User: How can a binder grip exposed strands where greasy side chains lie among charged ones? The target is the phenylalanyl-tRNA synthetase alpha subunit from Bacteroidota, or possibly one domain of it.

Target sequence: MRKDIEIPTVEGVDIAAVLEWNEEFMQNTWYAYLFNNTDKDMEAILIVSQASGIIDGEERATGSFRHAFPKLAPKESQKIELFDEAVFQLNNHFFLTFFTDAKLHDKAFTFPANSVSEDKLIELENSDKKGVLAL

Starting binder, a 92-residue helical miniprotein: RSLLLEIMENPENIDGLFDFQEEMRRLRDEFLEAESEEEKEEIATEMAILTVEAAKEFGLSFDQMRELFGYFFDPGNPIYFEILEDVWEASQ

This is the structural model for those sequences.
């Protein structure tokens, strides 16, 4: 019997930086989105985002931002938050937990510093959105 | 309808769920880095303490806590499950 806790890889669940038109700002605006490309409901979704890094030799960090969503159906996406371009030069971390079939899953996502830009947009699966996938 | 969704419907529980998520993530990282069985059991005890405290905060019975959070304690390894039971009993 193995005594270690093994944490399986979560597939089909992604976070992306999506660029889309914002009618209120009258400009294209970046948002962080959660994508459920599985065939199961995601339930009790908790997301914590935070950014950190070094700018001009000095450490910088944001606070932590918390987002809770009750449910996300298969093949759907959920807007998490506005993704401010001012933080793109930092490492941006998103920590996700959720349940499927009454089992807890978690996954950590990273947008490395300077990895989010318009020239890196791709077509996103099961969506008409374009974005940059987190690692 | 899952029990965890019922917990989330009470907004007073949301910060507690995030606190649990944050601390559990830290403990799991420590567990994965641990090199000895003694260290792993100690960290599993800390995880059990956190789980029991969360369950009490949310008003859960032992069986409800086990159903929701027992996944962390791998049902195929009875030592970690015994740790969870021992911590629950000690907290009464």

Reply: It has to cover nonpolar surface while leaving nearby charges with partners or water. All structures and binding changes here are computed, not measured in a lab. Each step is compared with the parent, the best design so far.

User: Take F18Y with L68A. Binder F18 rests on target L46, V48, R66, H67 and A68, while binder L68 grazes target F99. Does binding improve?

Reply: No, predicted binding declines sharply, and no reliable pose emerges. A buried hydroxyl or the shortened leucine could be responsible.

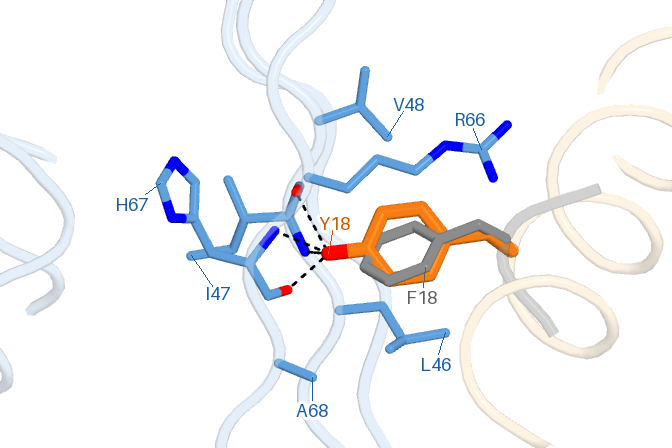
F18Y near target L46, V48 and R66, with the old side chain gray, the new orange and target residues blue. Throughout, dashed lines are the polar contacts of just the one model drawn; only those that persist from model to model count as bonds in the text.

User: Claim: F18V alone, replacing that same ring, binds about as well as the parent. True or false?

Reply: False; it is predicted to bind worse, with an uncertain pose. Valine is probably too short to cover the patch.

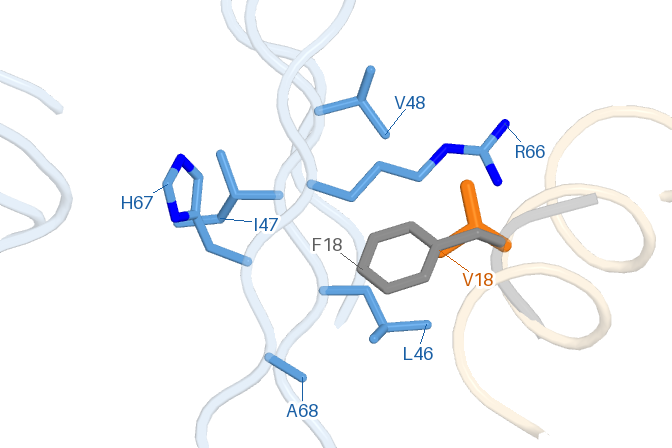
F18V beside target L46, V48 and R66.

User: Is F18E, on that same patch, a gain or a loss?

Reply: Seemingly a large loss, with no dependable pose predicted. Even with target R66 nearby, a carboxylate likely suits the greasy surface poorly.

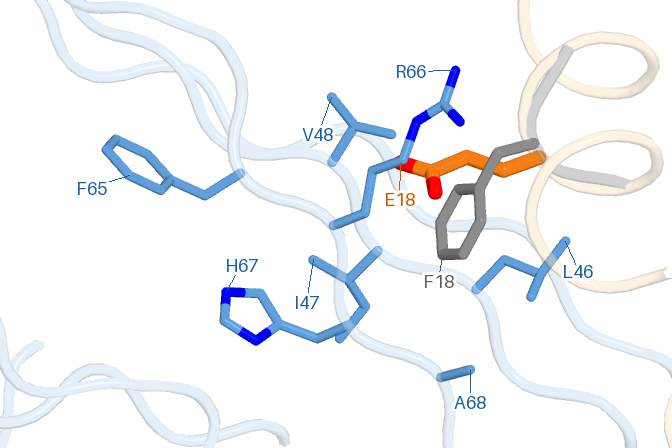
F18E laid onto the parent's pose, near target L46, V48 and R66.

User: Binder L4 sits against target A44 and F99, and binder L17 brushes target L46. What is the impact of L4K with L17N?

Reply: Strongly negative, by prediction, and the binder finds no settled placement. Both replacements make nonpolar contacts polar, so either may be costly.

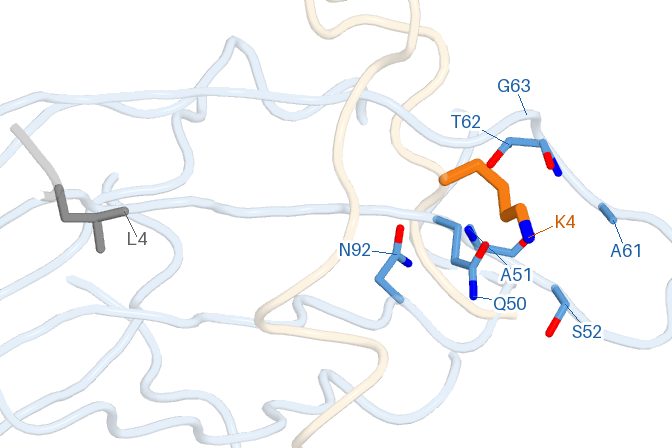
L4K laid onto the parent's pose, with target Q50, A51 and T62 among the residues drawn.

User: Binder M47 and D74 lightly touch target I5 and D4, respectively. Do M47V and D74V improve binding?

Reply: No, predicted binding is on a par. Neither valine keeps a steady contact, suggesting the original touches add little. The parent stays.

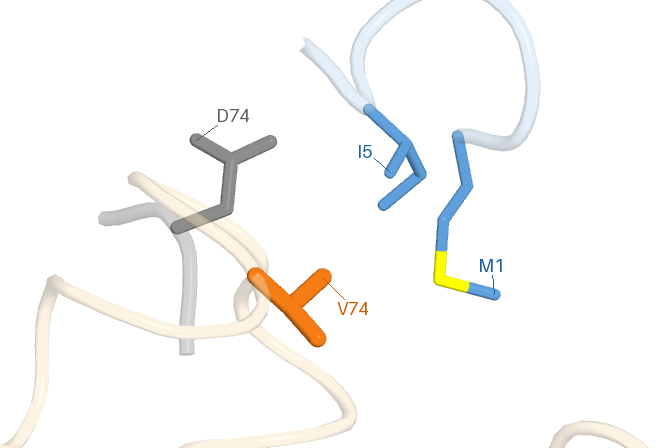
D74V near target M1 and I5, with the old binder laid onto the new pose.

User: Binder Q21 lies against target T97 and hydrogen-bonds to it and to the target's F95 backbone. Claim: Q21L binds about equally. True or false?

Reply: False; it is predicted to bind better and becomes the parent. Leucine gives up both hydrogen bonds but still leans on T97. Binder E22 gains contact with target V48, while binder F18 loses target H67. Nonpolar cover probably pays more here than bonds that water could also supply.

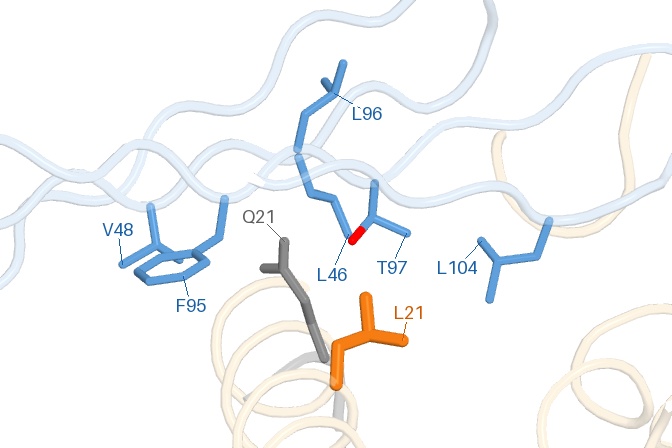
Q21L among target L46, V48, F95 and T97.

User: Binder D15 forms a salt bridge with target R66, and binder F18 covers target L46, V48 and R66. Is D15V with F18M a gain or a loss?

Reply: A predicted loss. Valine only skims R66, methionine misses V48, and contacts with target P70 and I5 slip. The broken charge pair and the missing ring may both matter.

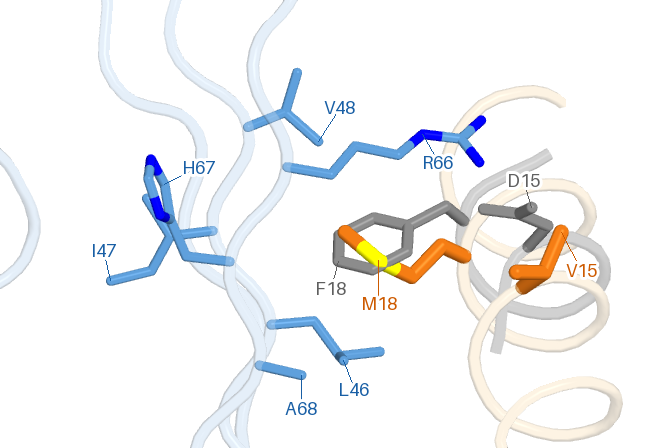
F18M and D15V near target L46, V48 and R66.

User: How would you describe F18W, replacing the ring over those three target residues?

Reply: Very negative, according to the prediction. Tryptophan reaches target I47 and H67 too, but binder L68 loses target F99. The larger ring may disturb the fit despite touching more.

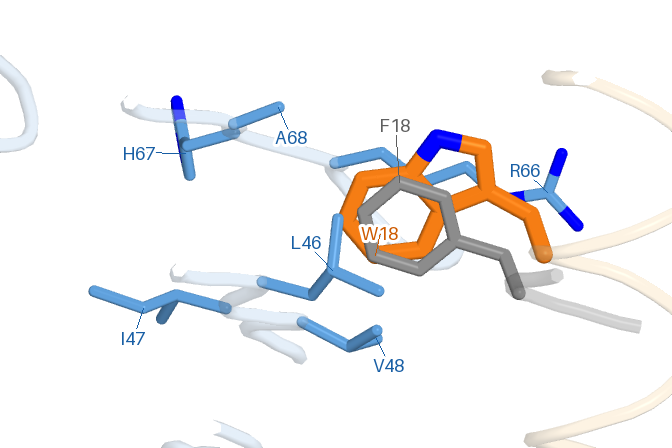
F18W against target L46, I47, V48, R66 and H67.

User: Binder F72 just reaches target I5 and L104. Does F72Y improve binding?

Reply: No, computed binding is level, so the parent stays. Tyrosine contacts target L104, H105 and D106, hydrogen-bonding to D106. Contacts with target V48, I7 and I5 fade elsewhere, perhaps cancelling the benefit.

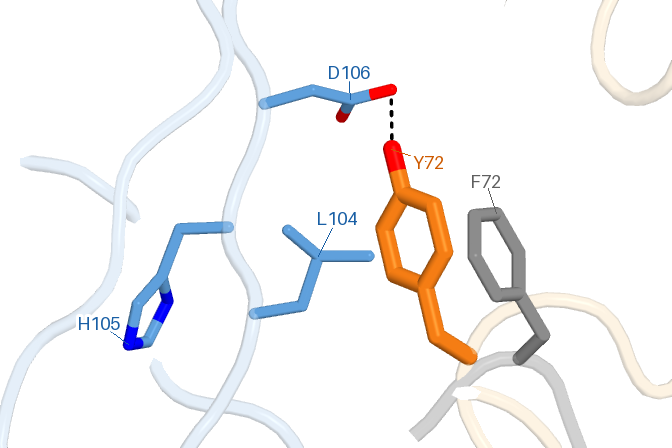
F72Y beside target L104, H105 and D106.

User: Binder E22 touches target V48 and pairs with target R66. Claim: E22A binds about equally. True or false?

Reply: True, as predicted, and it is not kept. Alanine makes no lasting contact, while binder D74 settles against target I5. The bridge may be dispensable because binder D15 and D19 also pair with R66.

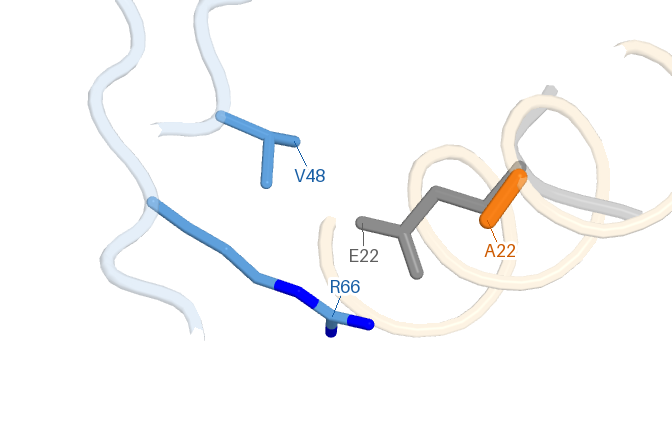
E22A near target V48 and R66.

User: Binder R25 grazes target F95, and binder D74 grazes target I5. Is R25F with D74N a gain or a loss?

Reply: A predicted gain, and both are carried forward. Phenylalanine lies on target T97 and D106, and asparagine on I5. Binder E67 picks up target A102, while binder E22 leaves target V48. The ring may extend the nonpolar cover, and asparagine may ease repulsion from target D4, but their effects cannot be separated.

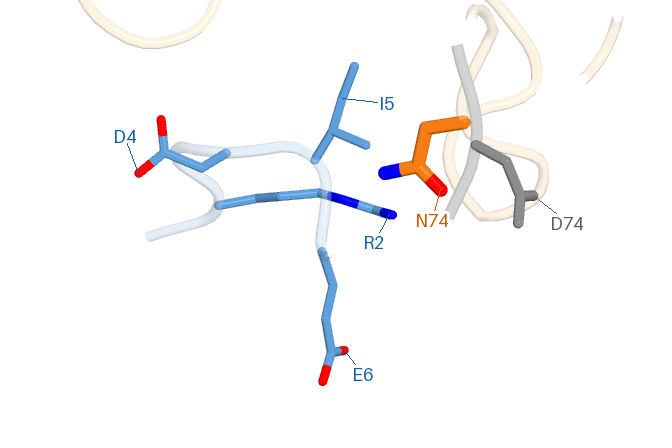
D74N beside target R2, D4, I5 and E6.

User: Binder D19 bridges to target R66, and binder F25 rests on target T97 and D106. What is the impact of D19E with F25H?

Reply: Heavily negative, the prediction suggests. Glutamate hardly meets R66, and histidine keeps only D106. The longer acid may misplace its charge, and the polar ring may cover T97 poorly.

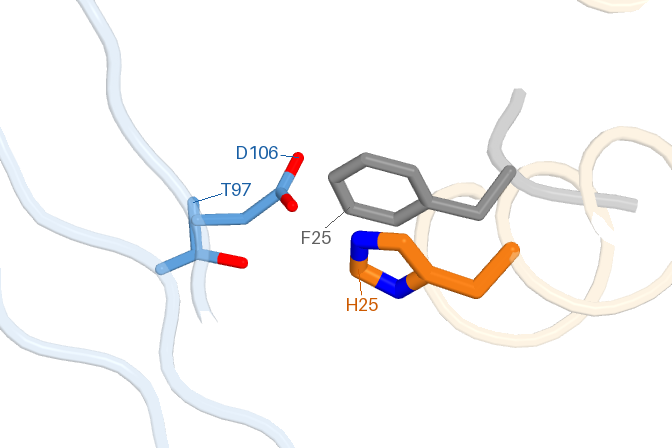
F25H near target T97 and D106.

User: In this parent, binder F18 spans target L46, V48 and R66 through A68, and binder L21 touches target T97. Does F18H with L21K improve binding?

Reply: No, expected binding falls steeply, without a trustworthy pose. Both put polar groups on greasy surface, where shedding water is probably costly.

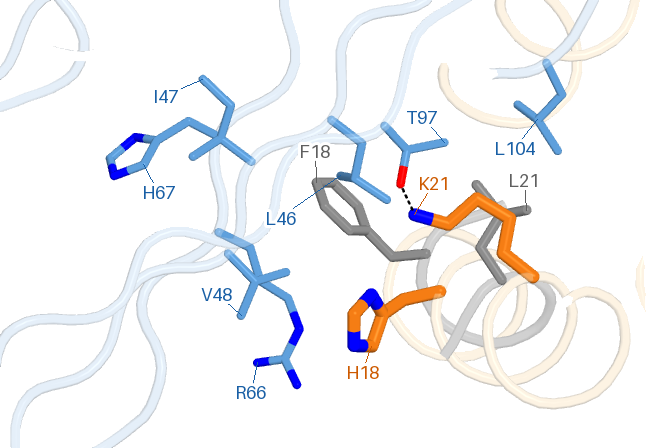
F18H and L21K near target L46, V48, R66 and T97.

User: Claim: F18I with D19Y, replacing that ring and an acid paired with target R66, binds about equally. True or false?

Reply: False; it is predicted to bind far worse, and the pose shifts. Isoleucine touches only target A68, and tyrosine holds nothing steadily. Binder E22 leans on R66, but binder D15, L17 and L21 lose their partners. Ring and acid together probably help position their helix.

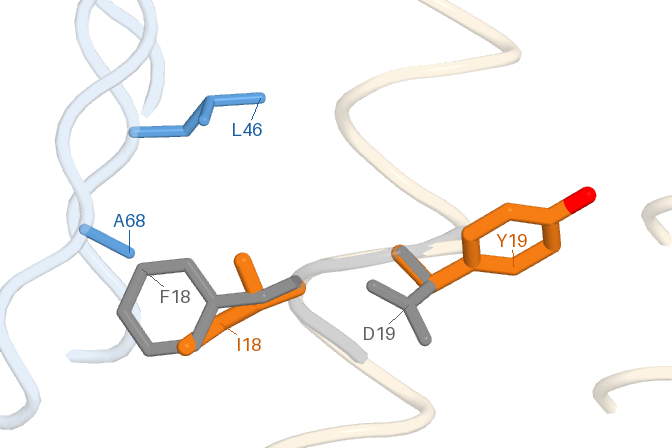
F18I and D19Y with target L46 and A68, the old binder laid onto the new pose.

User: Binder M8 touches target A44, and binder D15 pairs with target R66. Is M8Y with D15V a gain or a loss?

Reply: Seemingly a loss in the model. Tyrosine contacts target L46, A68, F69 and P70, hydrogen-bonding to the backbone of A68 and F69. However, the R66 bridge goes, as does one from binder K40 to target D4. Both variants with D15V decline, which suggests the aspartate matters, though neither isolates it.

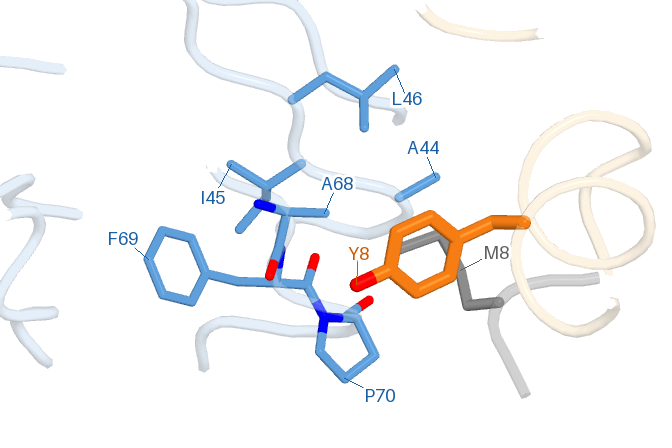
M8Y among target A44, L46, A68, F69 and P70.

User: What is the impact of F18R with L21K, replacing the residues over target L46, V48 and T97?

Reply: Severely negative by prediction, with no convincing pose. Two positive charges likely fare badly on nonpolar surface beside target R66.

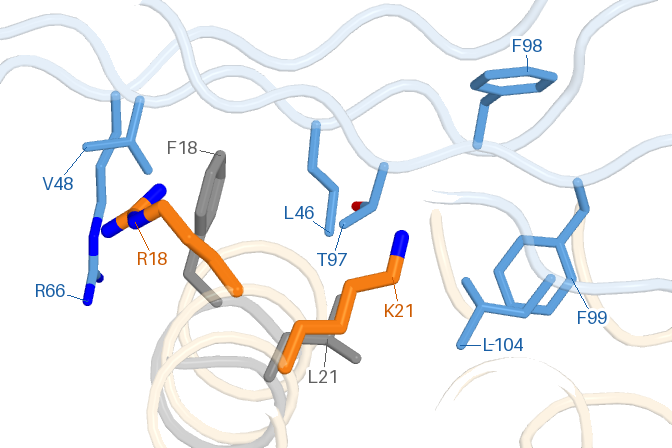
F18R and L21K laid onto the parent's pose, near target L46, R66 and T97.

User: Binder S2 brushes target E43, and binder N77 has no stable contact. Does S2H with N77Q improve binding?

Reply: No, predicted binding declines. Neither new residue engages the target steadily, and the contacts offer little explanation.

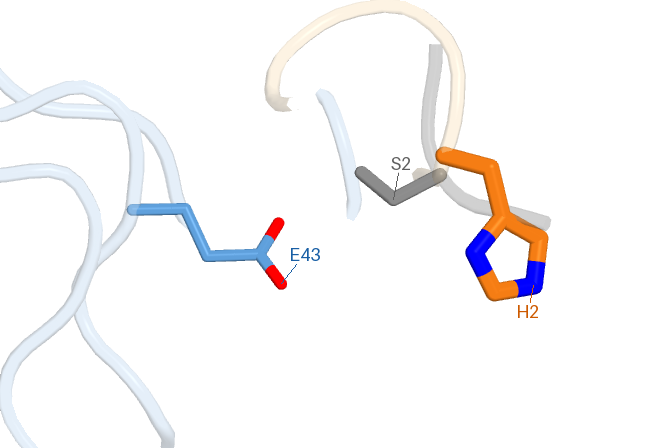
S2H near target E43.

User: Binder E42 has no regular target contact, and binder F69 grazes target F99. Claim: E42D with F69W binds about equally. True or false?

Reply: False; it is predicted to bind far better, and both are kept. Neither new residue touches the target consistently. Binder S2 gains target F99, binder D15 adds a backbone hydrogen bond to target R66, and binder F18 trades target A68 for I47. Contacts with target D4 and A102 are lost. The helices may settle differently, but the contacts do not establish a cause.

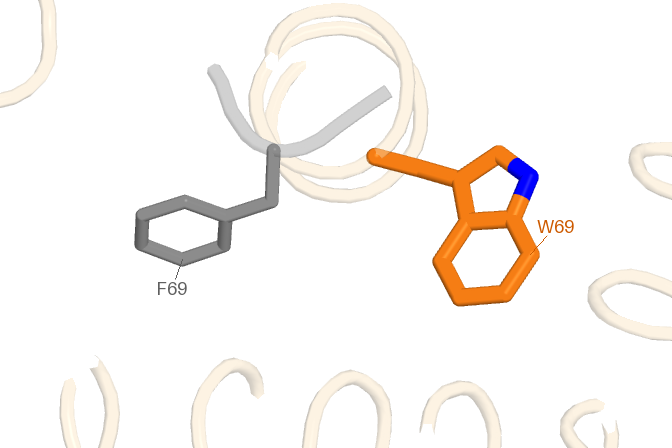
F69W, with the old binder laid onto the new pose and no target residue close enough to draw.

User: Which design is best overall, and what does this target want?

Reply: The best carries Q21L, R25F, E42D, F69W and D74N, and is predicted to bind far better than the start, with a confident interface.

Final binder: RSLLLEIMENPENIDGLFDFLEEMFRLRDEFLEAESEEEKEDIATEMAILTVEAAKEFGLSFDQMRELWGYFFNPGNPIYFEILEDVWEASQ

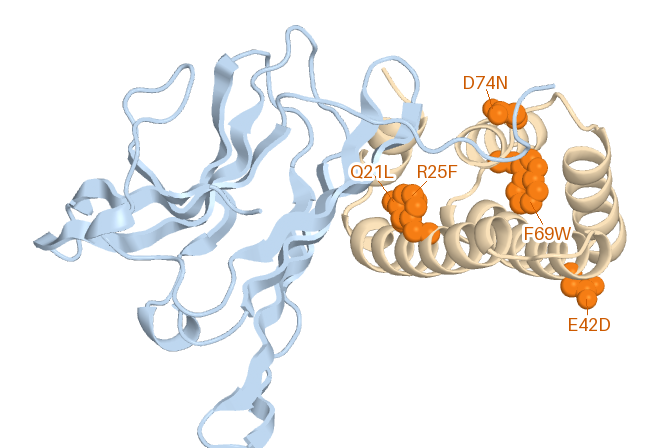
The final complex, with the target pale blue, the binder pale orange and the changed side chains as orange spheres.

The predictions favor phenylalanine at binder position 18, over target L46, I47, V48 and R66. Every variant replacing it does worse, including smaller, larger and charged single replacements. They also favor leucine at binder 21 and, with evidence only from paired changes, phenylalanine at 25 over target T97, L104 and D106, and asparagine at 74 by the target's K3 and D4 backbone.

Aspartates at binder 15 and 19 appear worth keeping for target R66, whereas binder E22 is dispensable. Binder L4 and L17 are probably best left nonpolar. Binder D42 and W69 are favored as a pair, apparently indirectly.

The predictions discourage putting charge on the greasy strand surface, dropping the aspartates paired with R66, and assuming that extra contacts or hydrogen bonds must help.